The binder covers a mostly helical surface of the CRISPR type III-B protein Cmr5, where nonpolar side chains lie among charged and polar ones. It is a 94-residue minibinder, and every mutation below is made in its chain. All structures and binding effects described here are computational predictions, not measurements.

Target sequence: MVQNNLDYFCAEYGMEIAKCAKCKSDETTIQKSLGVLQEDGLFAFILYLESKNDACIKKEIAQLLNKVELTQNANEKNLRKNIQEITRNINDMFLAKDLIEKTLVYARYHAKALKDEEK

Starting binder: DVEFLRGFLSDEELRALASPAGLERLKEYARRDIRESGYTPEEEREVKRYARELIRYADSVEPGEPYEERLEQVASYLVAGYRISERRAERAAQ

Here is the predicted structure of the unmutated complex.
């Protein structure tokens, strides 16, 4: 209910992820990573992304987390270590999960909208 | 509070958090919350209040306590902590 800037940033980073989705496999990675996050949690999520060698999603998530200062100086190469540090504070872990989930939902919607415009 | 958490936690995750083992882990988090820095004075008071409340509950809860009652107490702690983290994130993003 409360309007805040966090939802705005989730939408913005979600759009950047969608712009990086260059093929069907990239879009599938967005959808499956969201499922992993929802079912198996934050750490399983980052391990899944590393197995897919998907730098774009990791990059934008790192930027999101830096923006809200849940991490500092995170990037696609050190994101796993930074996520491990977040989980030391259970409240920060839940917030990070919530923000990343919203960002991926926005990314999926934006990716669908971009494909419809190309048709 | 419980309904809020159901928005991003599964029933399995909630059951684990409200289990006896989950309560012991939450006590460790609560003790850490009390020692954490970087809070405003008002946030520090709020954190100490809900963290100490959880510790008192976990230390006094009887083995026969219904799951729903344990879950309500766990949810109260987790939501309060989530709101503190959210406020700090909103402030940082300004």
């Amino acid at each position: 209910m409360v309007q805040n800037n966090l939802d705005y940033f989730c939408a913005e980073y979600g759009m950047e992820i969608a712009k990086c989705a260059k093929c069907k496999s990239d879009e599938t990675t967005i959808q499956k990573s969201l499922g992993v996050l929802q079912e198996d949690g934050l750490f399983a999520f980052i391990l899944y992304l590393e197995s897919k060698n998907d730098a774009c999603i990791k990059k934008e998530i790192a930027q999101l987390l830096n923006k809200v200062e849940l991490t500092q100086n995170a990037n696609e190469k050190n994101l796993r270590k930074n996520i491990q540090e977040i989980t030391r504070n259970i409240n920060d872990m839940f917030l990070a999960k919530d923000l990343i989930e919203k960002t991926l939902v926005y990314a999926r919607y934006h990716a669908k909208a971009l494909k419809d415009e190309e048709k | 509070d419980v309904e809020f958490l159901r928005g991003f936690l599964s029933d399995e995750e909630l059951r684990a958090l409200a289990s006896p083992a989950g309560l012991e882990r939450l006590k460790e988090y609560a003790r850490r919350d009390i020692r954490e820095s970087g809070y405003t004075p008002e946030e520090e008071r709020e954190v100490k209040r809900y963290a100490r409340e959880l510790i008192r509950y976990a230390d006094s809860v009887e083995p026969g306590e219904p799951y729903e009652e344990r879950l309500e107490q766990v949810a109260s702690y987790l939501v309060a902590g989530y709101r503190i983290s959210e406020r700090r994130a909103e402030r940082a993003a300004q």

At the start, binder Phe8, Leu9, Leu17, Leu78 and Tyr82 gather around target Phe94. The end of the binder's fifth helix lies across target Leu6, Phe9 and Val68.

## Variant 1: positions 29 and 89

Changing tyrosine 29 to leucine and alanine 89 to leucine is predicted to impair binding severely. Tyr29 had hydrogen-bonded to the backbone of target Thr87, and Ala89 had rested against target Leu6 and Val68. The variant cannot be placed reliably, so crowding by Leu89 is only a possibility.

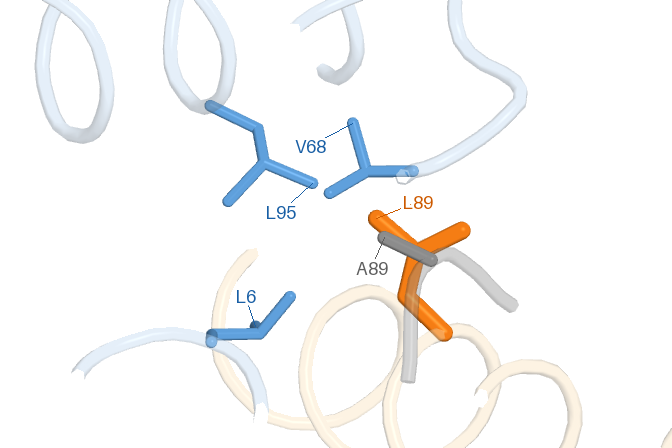
Alanine 89 to leucine near target Leu6, Val68 and Leu95, with the old side chain gray, the new one orange and target residues blue. In every panel, a dashed line is a polar contact in that particular model; only those that persist from model to model count as bonds in the text.

## Variant 2: positions 13, 26 and 89

With glutamate 13 to aspartate, leucine 26 to methionine and alanine 89 to glycine, the design ranks far worse. Its binding geometry is uncertain. The shorter aspartate might miss Glu13's salt bridge to target Lys97, while glycine removes a methyl group and tends to loosen helices.

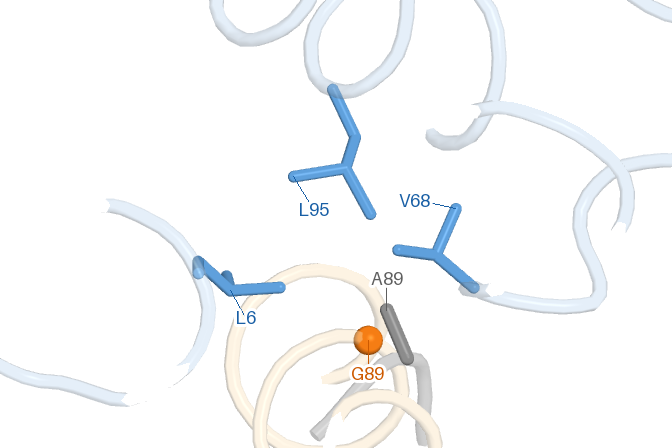
Alanine 89 to glycine, with target Leu6, Val68 and Leu95.

## Variant 3: positions 17, 86 and 89

Leucine 17 to lysine, glutamate 86 to valine and alanine 89 to methionine together underperform badly in silico. No dependable complex emerges. Lysine puts charge where Leu17 met target Phe94, and methionine may overfill alanine's space.

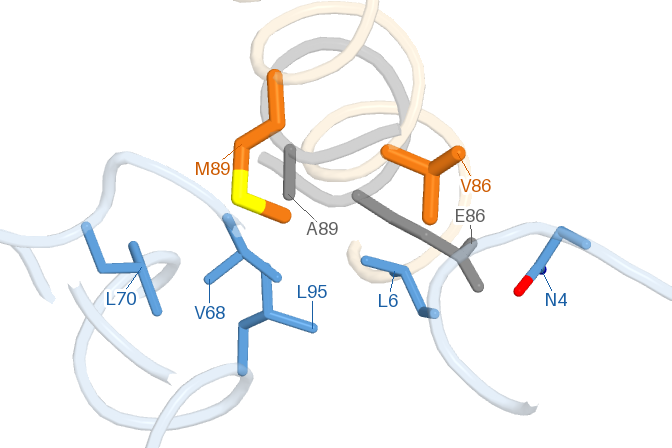
Alanine 89 to methionine and glutamate 86 to valine, with target Asn4, Leu6, Val68, Leu70 and Leu95.

## Variant 4: positions 81, 92 and 94

The combination of glycine 81 to asparagine, alanine 92 to glutamate and glutamine 94 to leucine is computed to be highly unfavorable. Ala92 had touched target Val68 and Glu69, so a glutamate there could meet repulsion. Without a trustworthy model, this remains conjecture.

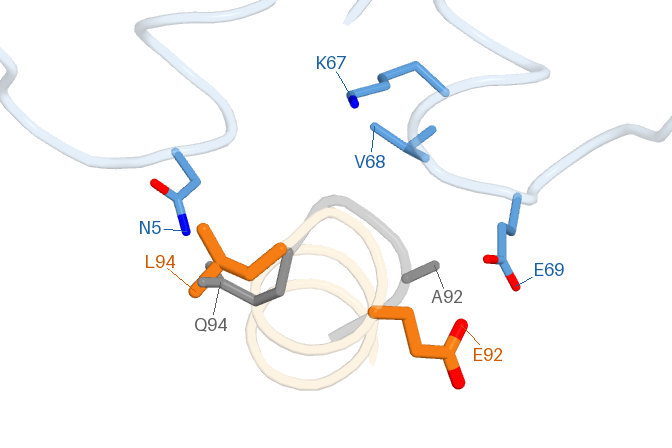
Alanine 92 to glutamate and glutamine 94 to leucine, with target Asn5, Lys67, Val68 and Glu69.

## Variant 5: positions 81 and 90

Pairing glycine 81 to asparagine with glutamate 90 to tryptophan is expected to reduce affinity sharply. The binder's position is unresolved. Gly81, which grazed target Asn91, may have little room to grow, and bulky tryptophan replaces a hydrogen-bond partner of target Asn4.

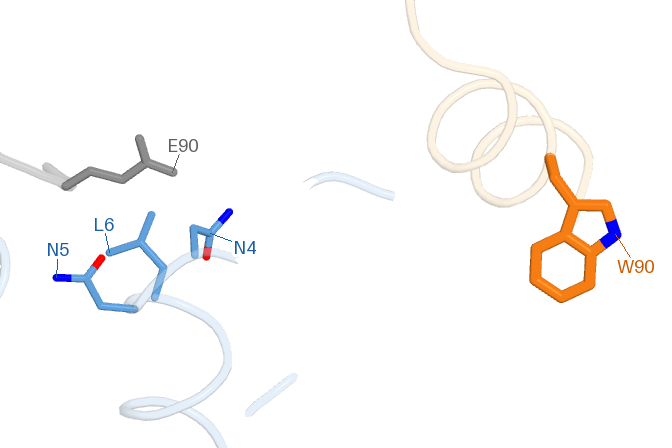
Glutamate 90 to tryptophan, laid onto the earlier design's pose, with target Asn4, Asn5 and Leu6.

## Variant 6: positions 50 and 93

Tyrosine 50 to threonine with alanine 93 to glutamate ranks much worse. Again the complex is poorly defined. Ala93 had leaned on target Phe9, whose nonpolar ring probably suits a methyl group better than a carboxylate.

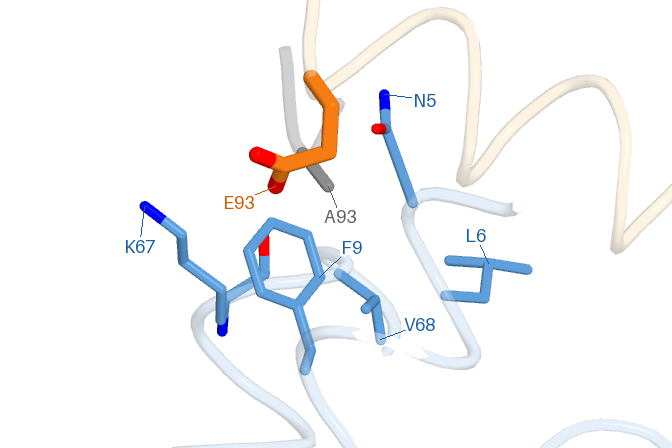
Alanine 93 to glutamate, with target Asn5, Leu6, Phe9, Lys67 and Val68.

## Variant 7: positions 9 and 17

Mutating leucine 9 to methionine and leucine 17 to asparagine is predicted to impair binding greatly. Met9 still reaches target Phe94, but Asn17 loses that contact, and hydrogen bonds to target Arg88 and Asn4 disappear elsewhere. Thinner nonpolar cover around the ring may contribute.

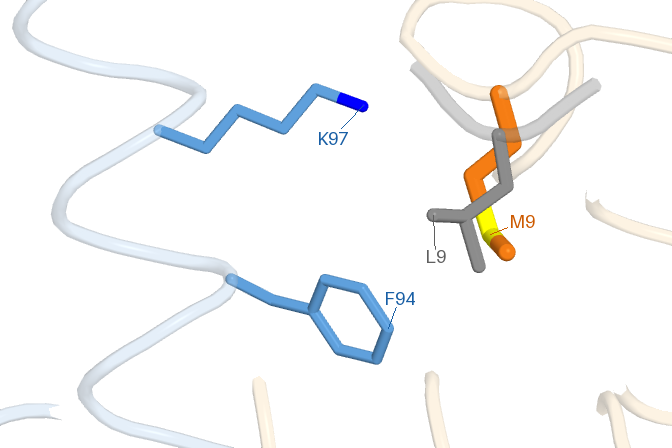
Leucine 9 to methionine, with target Phe94 and Lys97.

## Variant 8: positions 8 and 82

Phenylalanine 8 to methionine and tyrosine 82 to valine leave the ranking about level. Met8 lies against target Phe94, Lys97 and Asp98. Val82 gives up target Leu95 and Asp98 but touches Asn91 and Phe94. Binder Phe4 and Leu5 also reach that ring, perhaps offsetting lost polar contacts. The starting binder remains the best design so far.

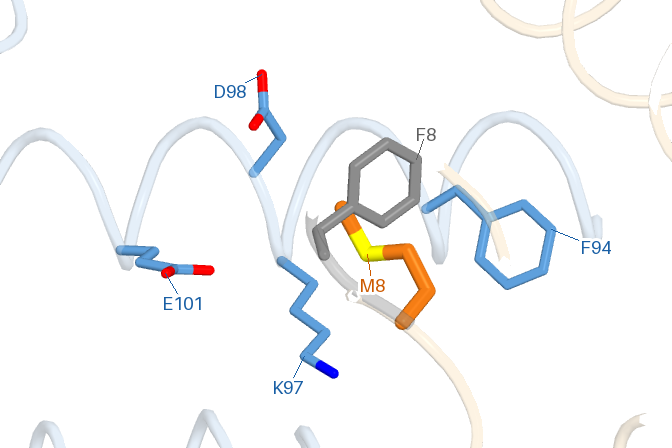
Phenylalanine 8 to methionine, with target Phe94, Lys97, Asp98 and Glu101.

## Variant 9: positions 2 and 85

With valine 2 to isoleucine and serine 85 to glutamine, the design underperforms heavily in silico. It finds no convincing placement. Val2 had no lasting target contact, whereas Ser85 nestled against target Asn91 and Leu95 and hydrogen-bonded to Asp92. Glutamine may be too long for that space.

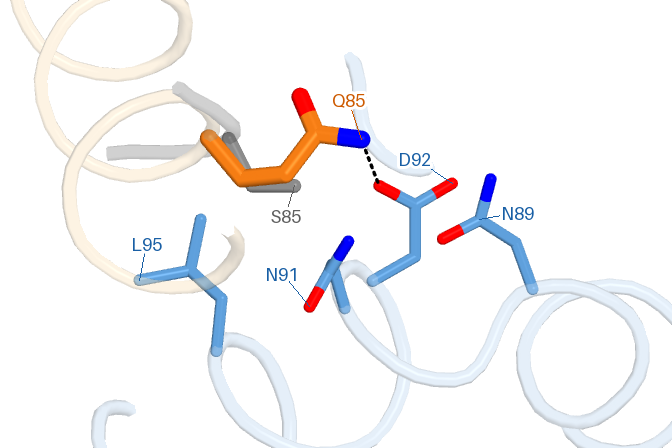
Serine 85 to glutamine, with target Asn89, Asn91, Asp92 and Leu95.

## Variant 10: positions 29 and 80

Tyrosine 29 to asparagine plus alanine 80 to proline is computed to be roughly neutral. Position 29 shifts its hydrogen bond from the backbone of target Thr87 to that of Ile90, suggesting that tyrosine is dispensable. Pro80, like Ala80, stays off the target. Neither mutation is kept.

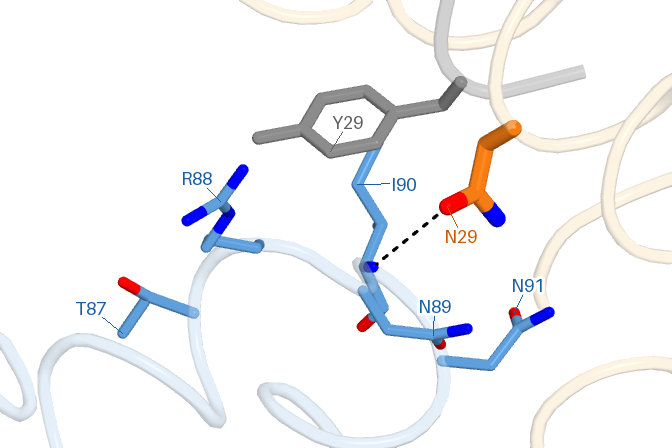
Tyrosine 29 to asparagine, with target Thr87, Arg88, Asn89, Ile90 and Asn91.

## Variant 11: positions 29, 82 and 90

Tyrosine 29 to leucine, tyrosine 82 to phenylalanine and glutamate 90 to alanine together outperform the starting binder in silico. Phe82 loses the hydrogen bond to target Asp98 but still lies against Phe94, Leu95 and Asp98, and its backbone bonds to target Asn91. Ala90 trades target Asn4 for contact with Val2 and a backbone bond to Asn5, while staying on Leu6. Leu29 only brushes target Ile90.

Closer nonpolar packing may outweigh the lost polar contacts, including Glu13's salt bridge. All three mutations are carried forward, and the success of a Leu29 design shifts suspicion in variant 1 toward Leu89.

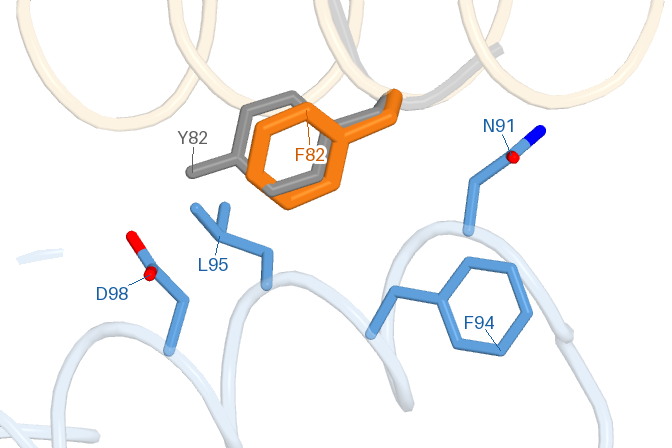
Tyrosine 82 to phenylalanine, with target Asn91, Phe94, Leu95 and Asp98.

## Variant 12: positions 8 and 94

Phenylalanine 8 to glutamate with glutamine 94 to threonine ranks far below the best design so far. Glu8 still touches target Phe94 and gains a salt bridge to Lys97, while binder position 94 stays peripheral. An exposed ion pair probably cannot repay the loss of a nonpolar neighbor for the ring.

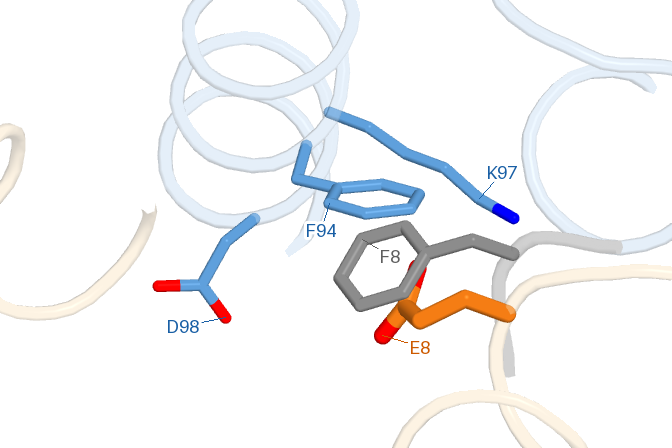
Phenylalanine 8 to glutamate, with target Phe94, Lys97 and Asp98.

## Variant 13: positions 29 and 86

Changing leucine 29 to glutamine and glutamate 86 to glutamine is expected to enhance affinity. Where leucine made only glancing contact, Gln29 touches target Asn89 and hydrogen-bonds to Asn91 and the Ile90 backbone. Glu86 had sat near the like-charged target Asp98, whereas neutral Gln86 bonds to target Gln3. Either change could help, and both enter the best design so far.

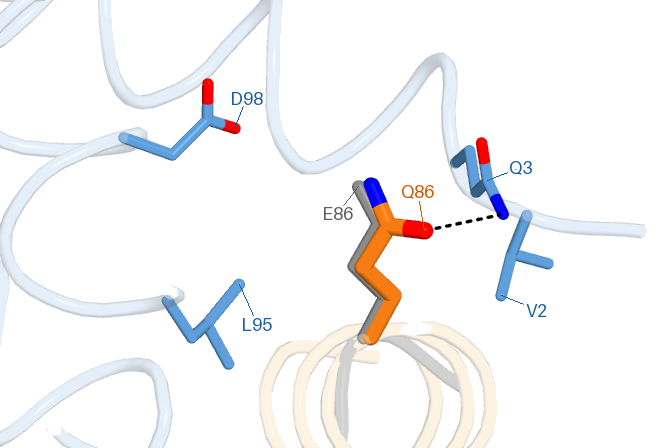
Glutamate 86 to glutamine, with target Val2, Gln3, Leu95 and Asp98.

## Variant 14: positions 33 and 93

Aspartate 33 to glutamate and alanine 93 to glycine are jointly computed to be very unfavorable. Glu33 gains a hydrogen bond to target Asn89. Gly93 keeps its backbone bond to target Lys67 but loses the packing against Phe9 and Lys67, and binder Leu5 and Phe8 leave target Phe94. These nonpolar losses plausibly dominate.

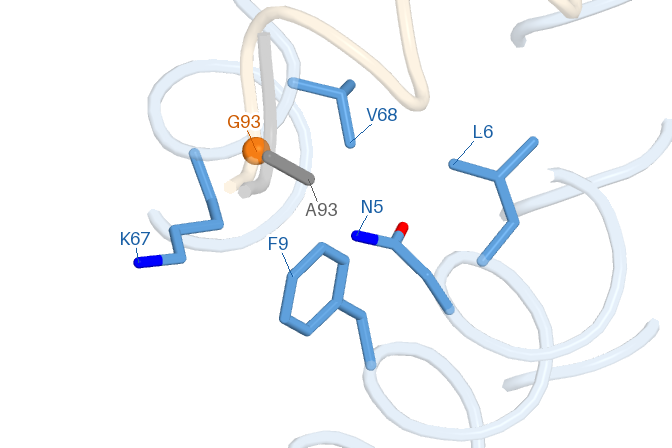
Alanine 93 to glycine, with target Asn5, Leu6, Phe9, Lys67 and Val68.

## Variant 15: positions 9 and 89

Leucine 9 to phenylalanine with alanine 89 to glycine is predicted to impair binding substantially. Phe9 in the binder adds target Met93 to its Phe94 contact, but Gly89 scarcely reaches target Leu6 and Val68. Larger and smaller residues at 89 have both accompanied steep declines, suggesting a site sized for alanine.

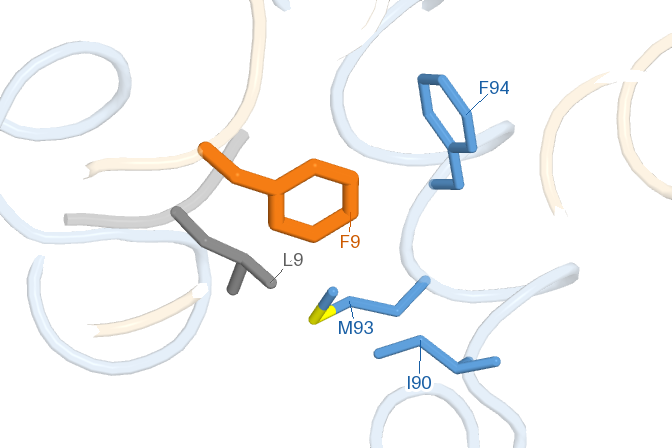
Leucine 9 to phenylalanine, with target Ile90, Met93 and Phe94.

## Variant 16: positions 29 and 82

Mutating glutamine 29 to asparagine and phenylalanine 82 to tyrosine ranks considerably worse. Asn29 touches target Ile90 but loses both of glutamine's hydrogen bonds, perhaps for lack of reach. Tyr82 restores the bond to target Asp98, which does not rescue the pair.

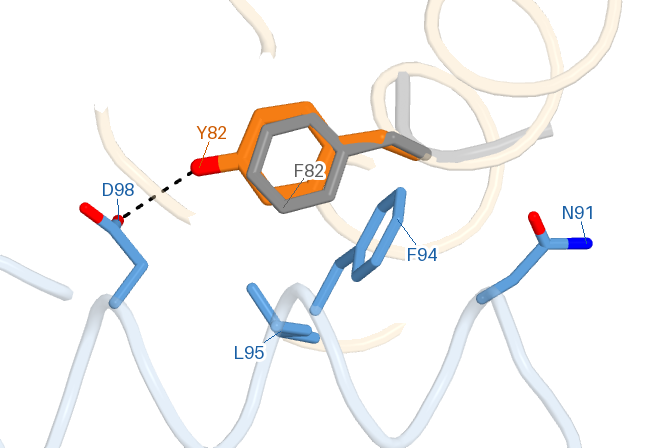
Phenylalanine 82 to tyrosine, with target Asn91, Phe94, Leu95 and Asp98.

## Variant 17: positions 7 and 85

With glycine 7 to alanine and serine 85 to alanine, the design ranks better. The contacts do not explain why: position 7 keeps its backbone bond to target Lys97, and position 85 still just skims target Asn91, Asp92 and Leu95. Alanine may stabilize the two helices. Both mutations are kept.

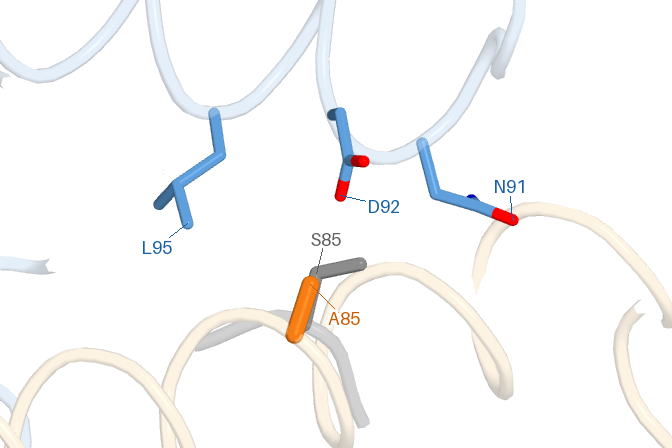
Serine 85 to alanine, with target Asn91, Asp92 and Leu95.

## Variant 18: positions 9, 78 and 86

Leucine 9 to lysine, leucine 78 to phenylalanine and glutamine 86 to methionine are expected to reduce affinity markedly. Met86 settles against target Gln3 and Leu95, but Lys9 brings charge beside target Phe94. Phe78 keeps that ring while losing target Ile90 and the backbone bond to Asn91. Either the charge or the bulk could be responsible.

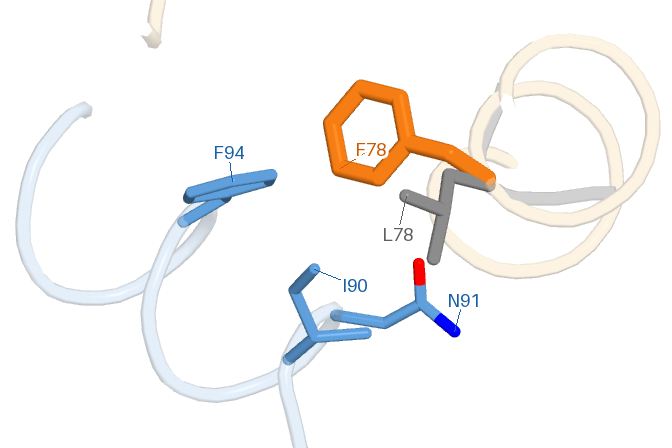
Leucine 78 to phenylalanine, with target Ile90, Asn91 and Phe94.

## The resulting design

Variant 17 is the best overall, ranking far above the start with a confidently predicted interface. It carries Ala7, Gln29, Phe82, Ala85, Gln86 and Ala90.

Final binder: DVEFLRAFLSDEELRALASPAGLERLKEQARRDIRESGYTPEEEREVKRYARELIRYADSVEPGEPYEERLEQVASYLVAGFRIAQRRAARAAQ

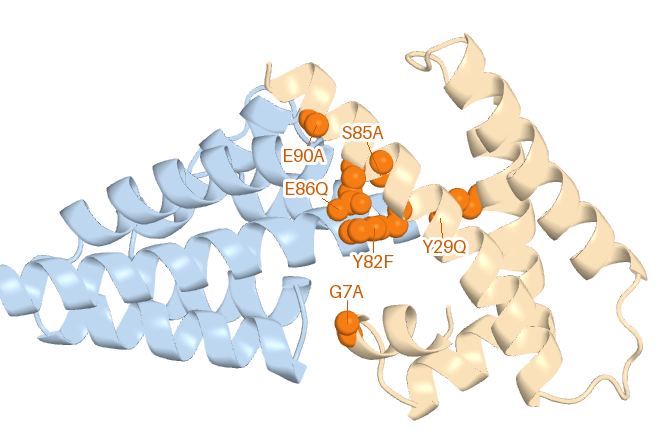
The final complex, with the target pale blue, the binder pale orange and side chains that differ from the start as orange spheres.

## What the target wants

Every variant combines mutations, so preferences at single positions are inferences. The predictions favor a nonpolar enclosure for target Phe94, built from binder Phe4, Leu5, Phe8, Leu9, Leu78 and Phe82. Along the target's Val2, Leu6, Phe9 and Val68, they favor small alanines at binder positions 89, 90, 92 and 93. They also favor glutamine at 29 to reach target Asn91 and the Ile90 backbone, alanine at 7 and 85, and neutral glutamine at 86 near target Asp98.

They disfavor charged residues around target Phe94, long side chains at binder positions 85 and 89, glycine at 89 or 93, and glutamate at 92 or 93. Against this target, an added hydrogen bond or salt bridge seems a poor trade for nonpolar packing.